# Reading a nanobody interface on a VOC domain-containing protein

The target is a VOC domain-containing protein, or possibly one domain of it: MTAPAYNTMAWFQVGTDDPDAARRFYGRLFGWSFAADPGGDGRYDLVSYPGAELPSGGVFDTGGREPGHAIFCVVVEDVAAICAETELAGGQVVVPPTTRPSGLVFADLRDPAGNLFGVFSPPPAP

The starting binder is a 112-residue nanobody: EVQLVESGGGLVQAGGSLRLSCVASGIISVEDLMAWYRQPPGNERDWVATIYRNFLFYADSVKGRFTVSRDNAKNTLYLQMNSLEPEDTATYYCWDDEREIWGQGTLVTVSS

The predicted pose of the binder on its target:
């Protein structure tokens, strides 16, 4: 699996102050497996679906410092364009488009009901 | 300071295979976009492949022949190169986007 299906949920994050409980719950319900992300400083687990070779999301230990959350991230062709459309459609841009040197772009948005979600675009081919 | 060290380059006949490794001296995260680039003799550095989360991207010239992967427990990025052609001759570099650093490169020479 190499190319994204644009405008689909392509990553998710569950934020929790009890990651052990979250792993037990989602593992029991859906058969998800979990592995620590070595670069996550003990606060981020990668989530893999049964039979998948690559992870699809993460479990973030909030440490009790933020509310629990379950957010999805949509892969899009043009994050800036989506942000502009979000404002017109009654949503809010919370974290504006941020571009990495590679050309990866991401943003955080709220829908009209205030639900937080993410968008990102992979770097364009040079 | 984190450093990237590529290895696995060498001389190979056309049609052959090589596996390159890029070992990071520090811990890498799934959120850290990593990539392979190459610089053919006398030319500019060209993008080859990228890995970010569960996404893999390839330049058209290598699609179907090269595979990028990584092992975060070993802080290592890989490039499996199959069906090598003389135009694949280049110095191959590893890039870490979060830290904005390059490796020193490993030379691949493909003879006809």
């Amino acid at each position: 699996m190499t190319a994204p299906a644009y405008n689909t949920m392509a990553w998710f994050q569950v934020g929790t102050d009890d990651p052990d409980a979250a792993r037990r719950f989602y593992g029991r319900l859906f058969g998800w497996s979990f592995a620590a992300d070595p670069g996550g400083d003990g606060r981020y687990d990668l989530v893999s679906y049964p039979g998948a070779e690559l992870p699809s999301g993460g479990v973030f230990d909030t440490g009790g410092r933020e509310p629990g959350h379950a957010i999805f991230c949509v892969v899009v062709e043009d994050v800036a364009a989506i942000c502009a459309e979000t404002e017109l459609a009654g949503g809010q841009v919370v974290v504006p488009p941020t571009t990495r040197p590679s050309g990866l772009v991401f943003a955080d948005l709220r829908d009209p009901a205030g639900n937080l979600f993410g968008v990102f675009s992979p770097p364009p081919a040079p | 300071e984190v450093q990237l060290v590529e290895s696995g380059g060498g001389l190979v006949q056309a049609g052959g295979s090589l596996r390159l490794s890029c070992v990071a001296s520090g811990i890498i995260s799934v959120e850290d976009l990593m990539a392979w680039y190459r610089q053919p003799p006398g030319n500019e550095r060209d993008w080859v492949a990228t890995i970010y989360r569960n996404f893999l991207f390839y330049a058209d010239s290598v699609k179907g022949r090269f595979t990028v992967s990584r092992d975060n427990a070993k802080n290592t990025l890989y490039l499996q190169m199959n069906s090598l052609e003389p135009e694949d001759t280049a110095t191959y570099y590893c890039w870490d986007d979060e830290r904005e650093i390059w490796g020193q490169g490993t030379l691949v020479t493909v003879s006809s």

Numbering runs sequentially along each chain, without an antibody scheme. The site comprises target strands bearing W11, L46, R100, L104 and F120, loops around D37, P55 and S102, and both proline-rich ends of the chain. Structures and binding effects here are a model's educated guesses, not measurements. Each mutant is built on and compared with the best so far, called the working design.

## CDR2 and its neighbours

The starting nanobody has no reliable placement, so T50 in CDR2 has no known partner. What does T50W do?

Result: computed binding goes up, and this becomes the working design. W50 rests on the target's P123, probably because a broad aromatic face suits a proline ring.

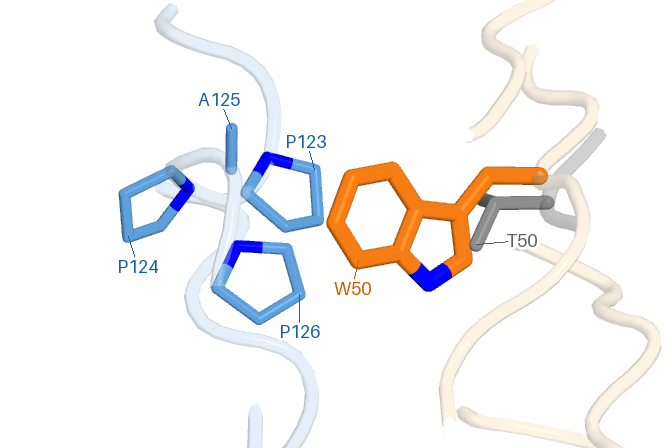
T50W beside target P123–P126, with the old side chain gray, the new one orange and target residues blue. Dashes in these pictures mark polar contacts in a single prediction; the text goes by what most predictions agree on, which may be fewer bonds.

Binder V30 contacts the target's D37 and L46, L56 grazes its M1 and T2, and F57 lies against its P4 and P122. How does V30N/L56P/F57W fare?

Result: it is predicted to improve binding and is carried forward. N30 keeps valine's contacts, P56 settles onto target M1 and T2, and W57 also reaches target A3. A snugger N-terminal fit may explain this shared gain.

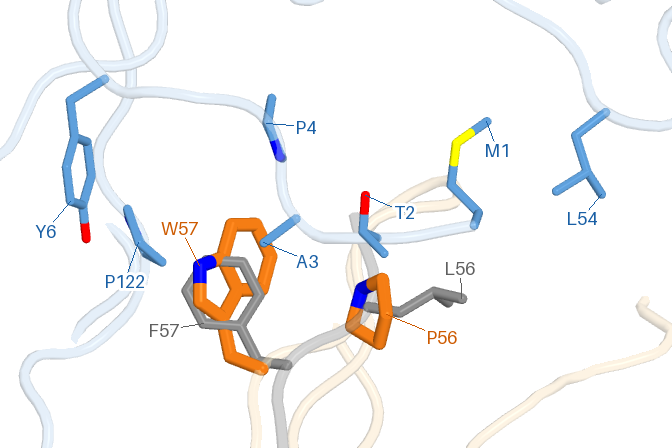
F57W and L56P with target M1–P4 and P122.

Binder E31 touches target Y44, R53 touches target W11, and D97 in CDR3 forms a salt bridge with target R100 and hydrogen bonds with target S102. What follows from E31L/R53L/D97E?

Result: computed binding drops sharply, and the mutant is discarded. It has no dependable pose, so contacts cannot identify the cause.

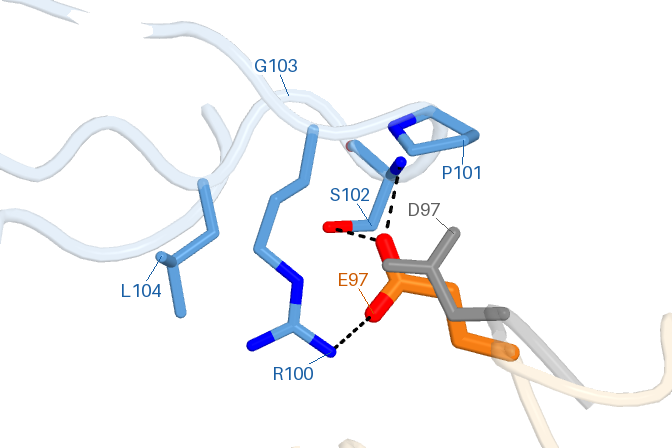
D97E with target R100–L104.

Binder N54 meets the target's L54 and P55 backbone, F55 sits against its P4, A10 and F120, and D97 still pairs with its R100. What about N54Y/F55L/D97E?

Result: the modelled interface improves, and all three mutations stay. Y54 adds target W11 and L46, L55 keeps phenylalanine's partners, and E97 retains the salt bridge while reaching target P101. Covering more hydrophobic surface plausibly helps, though no mutation is isolated.

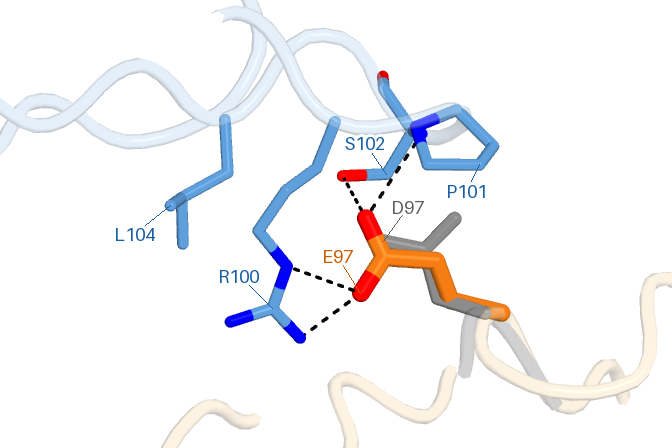
D97E with target R100, P101, S102 and L104.

## CDR1 and the target's strands

The backbone of binder E31 now hydrogen-bonds to target R100. What does E31L do alone?

Result: it is expected to reduce affinity, so E31 stays. L31 meets target W11 and Y44, but the R100 bond disappears. Leucine may draw the loop toward these aromatics at the cost of a better arrangement.

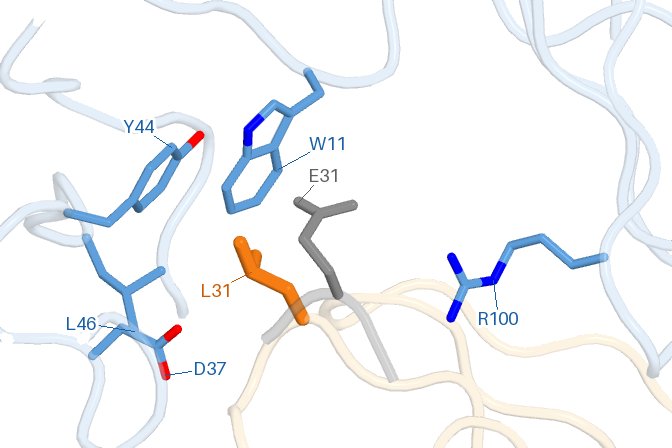
E31L with target W11, Y44 and R100.

Binder L33 touches target S102, L104 and P123, Y54 covers the target's W11 patch, and Y58 hydrogen-bonds to the backbone of target M1. How does L33I/Y54W/Y58F compare?

Result: the modelled interface deteriorates badly, and the working design stands. W54 keeps tyrosine's partners, but I33 loses target P123, F58 loses the hydrogen bond, and W50 slips off target P124 and A125. Looser packing on the C-terminal tail may be responsible.

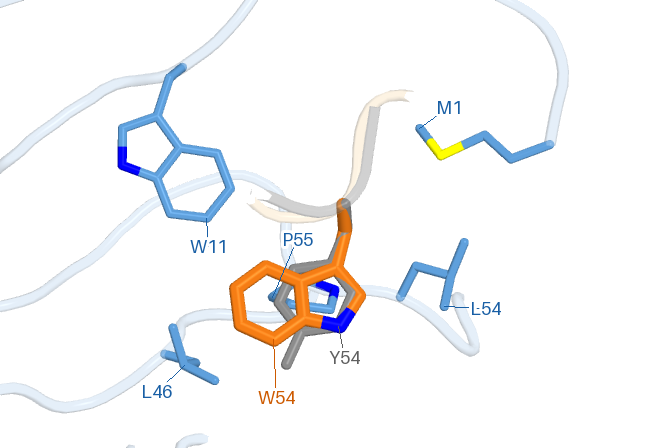
Y54W with target W11, L46, L54 and P55.

Binder N30 lies against target W11 and L46, its backbone bonded to target D37. What happens with the reversion N30V?

Result: it is predicted to improve binding, and V30 is adopted. Valine gives up target W11 but keeps the bond and nestles against target D37 and L46. A nonpolar side chain probably suits the neighbouring leucine, and the earlier gain likely came despite V30N.

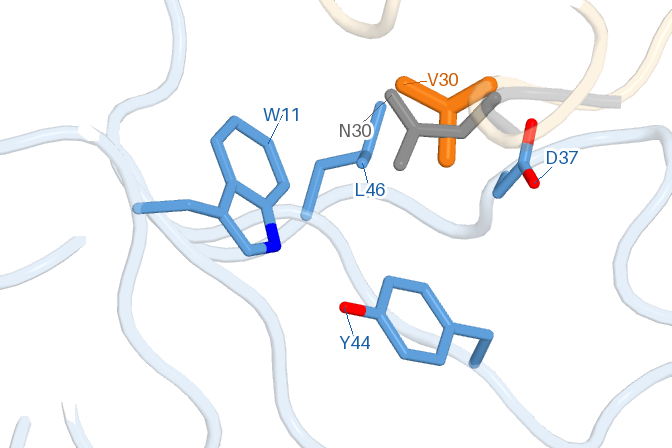
N30V with target W11, D37 and L46.

## The target's termini and the surface between

Binder I27 touches target P38, L33 reaches target L104 and P123, and W50 spans the target's P123–P126 tail. What does I27T/L33Y/W50I bring?

Result: computed binding falls steeply, so nothing is kept. T27 and Y33 retain their predecessors' partners, but I50 holds only target P123. Isoleucine seems too small to support the tail.

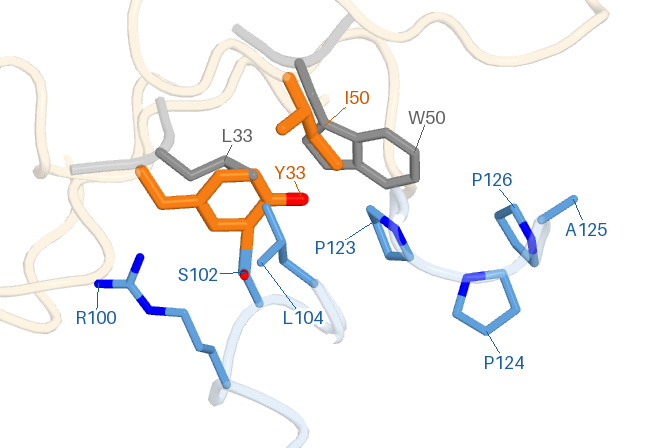
L33Y and W50I with target S102, L104 and P123–P126.

Binder L33 and Y52 share target L104, Y52 also meets target F120, and Y54 covers target W11. How does L33E/Y52V/Y54W fare?

Result: it is predicted to impair binding severely and is dropped. No trustworthy pose emerges. Placing a charge by target L104 while shrinking its other partner could spoil the packing.

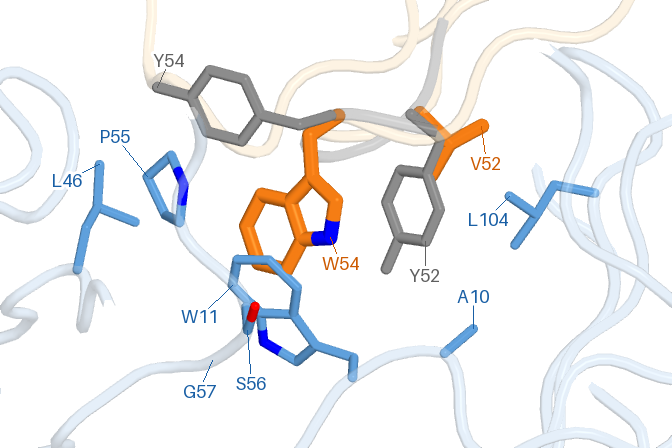
Y54W and Y52V, laid onto the earlier design's pose, with target W11, L46, P55 and L104.

Binder D32 skims target R100, W50 supports the tail, and W57 contacts target A3, P4 and P122. What comes of D32Q/W50L/W57R?

Result: this mutant is expected to reduce affinity greatly and is set aside. Its placement is uncertain, perhaps because both termini lose a tryptophan platform.

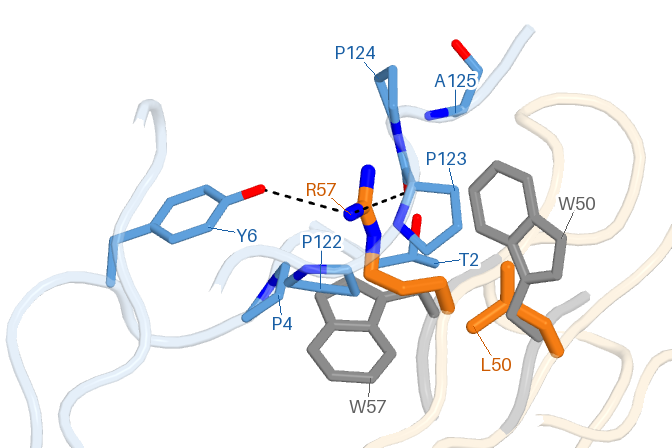
W57R and W50L with target P4 and P122–A125.

Binder P56 lies along target M1, T2 and A3. What does P56E change?

Result: computed binding goes down, so proline remains. E56 only brushes target A3 and P4. A compact, rigid ring likely seats the N-terminus better than a flexible, charged side chain.

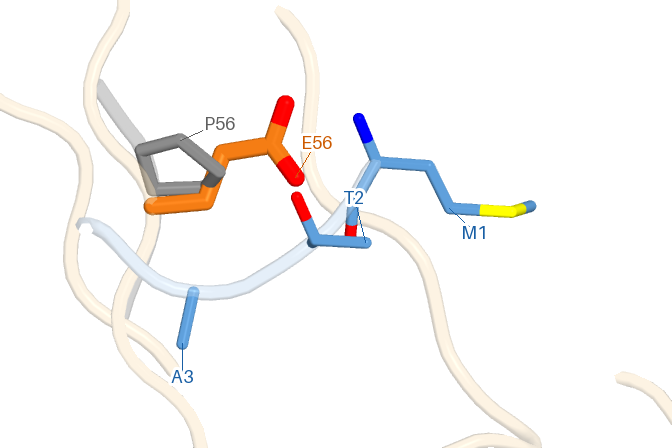
P56E with target M1, T2 and A3.

Binder E31 bonds to target R100, W50 holds the tail, and Y52 meets target L104 and F120. What about E31F/W50F/Y52K?

Result: the modelled interface deteriorates drastically, and the mutant is rejected. The model cannot place it reliably. Lysine on a hydrophobic patch is one suspect, alongside the altered residue 31 and smaller ring at 50.

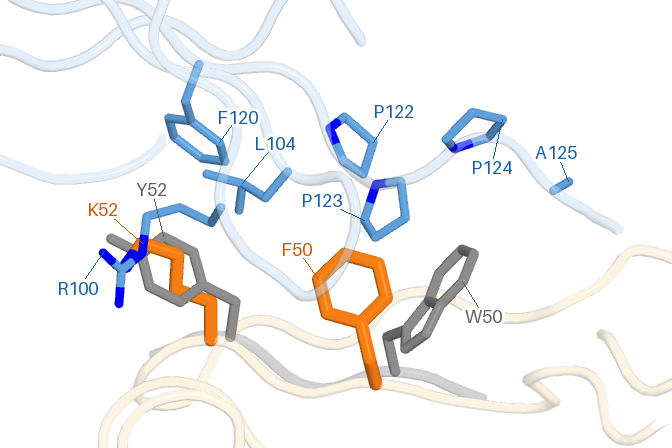
W50F and Y52K with target L104, F120 and P122–A125.

Binder Y52, R53 and Y54 together cover target L104, F120 and W11. How does Y52Q/R53Q/Y54R compare?

Result: computed binding plunges, leaving the working design unchanged. No convincing pose remains, probably because polar chains replace the rings on this nonpolar surface.

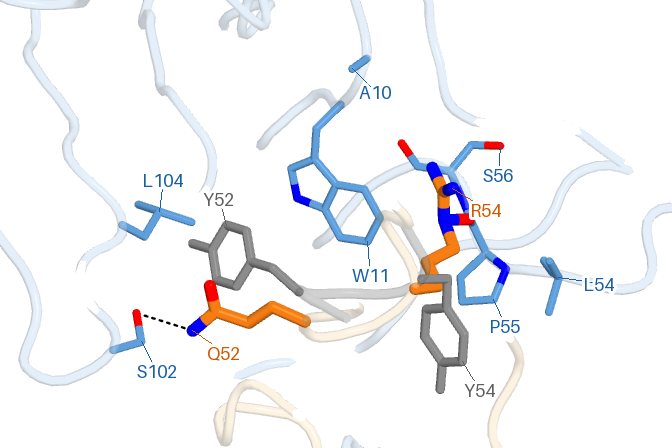
Y54R and Y52Q with target W11, L54, P55 and L104.

Binder S29 hydrogen-bonds to target D37, R53 touches target W11, and P56 seats the target's N-terminus. What does S29K/R53I/P56L do?

Result: it is predicted to impair binding heavily and is not retained. I53 still meets target W11, but K29 loses the bond and L56 makes only glancing contact. Binder E31 also nears target D37, so repulsion may add to the cost.

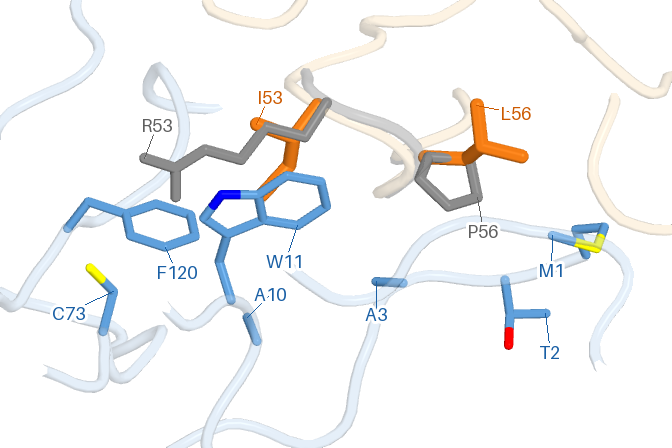
P56L and R53I with target M1–A3 and W11.

## Around the rim and across CDR2

Binder I27 touches target P38, Y58 bonds to target M1, and E100 rests on target P101. What follows from I27P/Y58I/E100F?

Result: computed binding is about level, and the working design stays. P27 and F100 keep the same partners, while I58 has no lasting contact. These positions appear tolerant, and Y58's hydrogen bond dispensable.

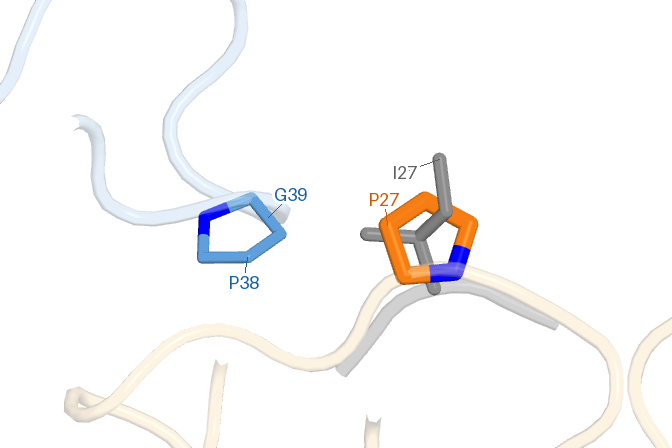
I27P with target P38 and G39.

Binder E31 bonds to target R100, while P56 and W57 together line target M1–P4. How does E31L/P56L/W57F fare?

Result: the modelled interface deteriorates markedly, and the mutant is abandoned. L31 again trades target R100 for W11 and Y44, L56 hardly engages, and F57 misses target A3. A looser N-terminus probably compounds the cost of E31L.

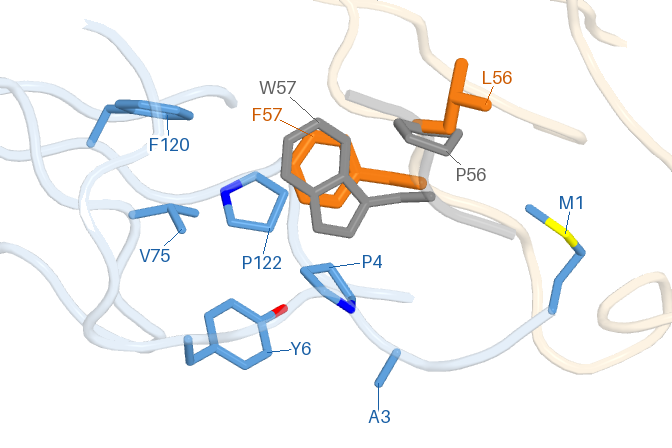
W57F and P56L with target M1, A3, P4 and P122.

Binder Y54 contacts the target's W11, L46, L54 and P55. What does removing its hydroxyl with Y54F do?

Result: predicted affinity is essentially unchanged, and Y54 is kept. F54 has the same partners, suggesting that the ring does the work.

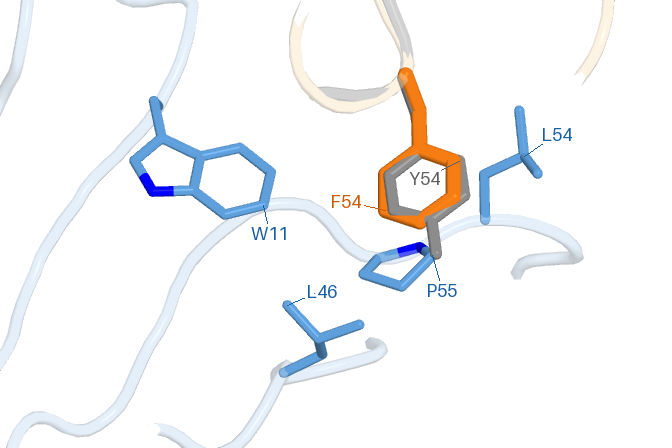
Y54F with target W11, L46, L54 and P55.

Binder E97 makes a salt bridge to target R100 and hydrogen bonds to target S102. What happens with E97L?

Result: computed binding holds roughly steady, and E97 remains. L97 merely leans on target S102. The lost polar bonds may barely repay the cost of shedding water, or new contacts elsewhere may compensate.

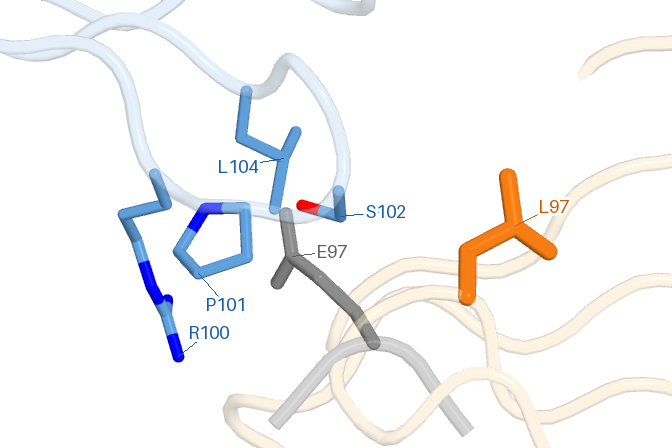
E97L with target R100, P101 and S102.

Binder W50 supports the tail, Y54 covers the target's W11 and L46, and P56 seats its N-terminus. What does W50T/Y54N/P56L bring?

Result: it is expected to reduce affinity substantially and is discarded. T50 has no stable partner, and L56 shifts to the target's L54. N54 bonds to the backbone of target A10 and P55 but misses L46. The new bonds apparently cannot replace the lost packing.

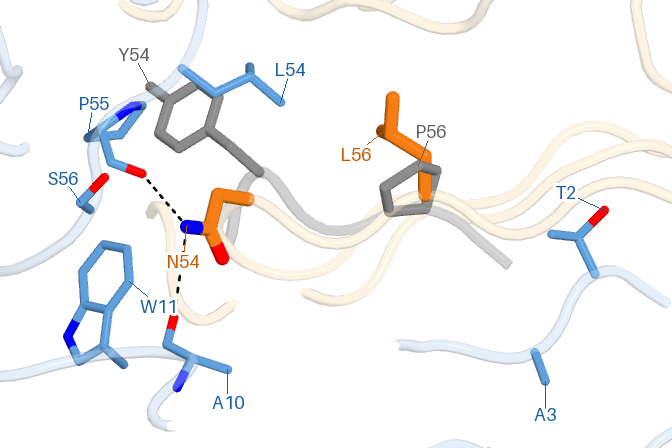
Y54N and P56L with target T2, A3, A10, W11, L54 and P55.

## What the target asks of a binder

The best design carries T50W/N54Y/F55L/L56P/F57W/D97E, with a confident pose and far better predicted binding than the start: EVQLVESGGGLVQAGGSLRLSCVASGIISVEDLMAWYRQPPGNERDWVAWIYRYLPWYADSVKGRFTVSRDNAKNTLYLQMNSLEPEDTATYYCWDEEREIWGQGTLVTVSS

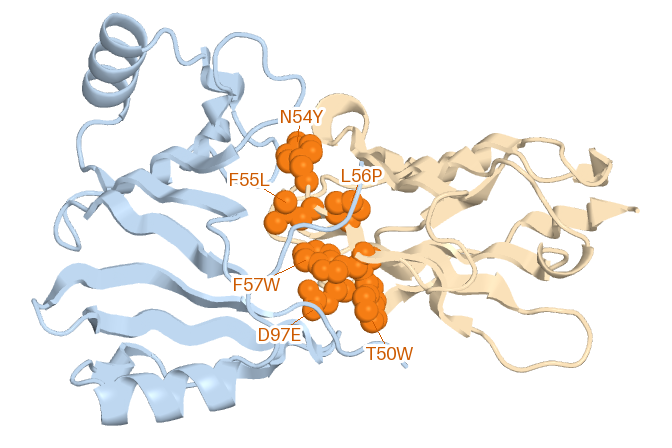
The final complex, with the target pale blue, the binder pale orange and side chains that differ from the start as orange spheres.

The predictions favor an interface carried by a hydrophobic CDR2. Binder W50 supports the target's proline-rich tail, P56 and W57 seat its N-terminus, and tyrosine or phenylalanine at 54 covers its W11 and L46. Binder L33, Y52 and L55 cover the surface around target L104 and F120, although their roles, like W57's, are never tested alone.

In CDR1, the predictions prefer valine to asparagine at 30 and glutamate to leucine at 31. Binder positions 27, 58, 97 and 100 appear more forgiving. The changes to avoid are shrinking W50, replacing P56, and putting charged or polar side chains in place of the binder's hydrophobic contacts, though much of that evidence comes from combined mutations.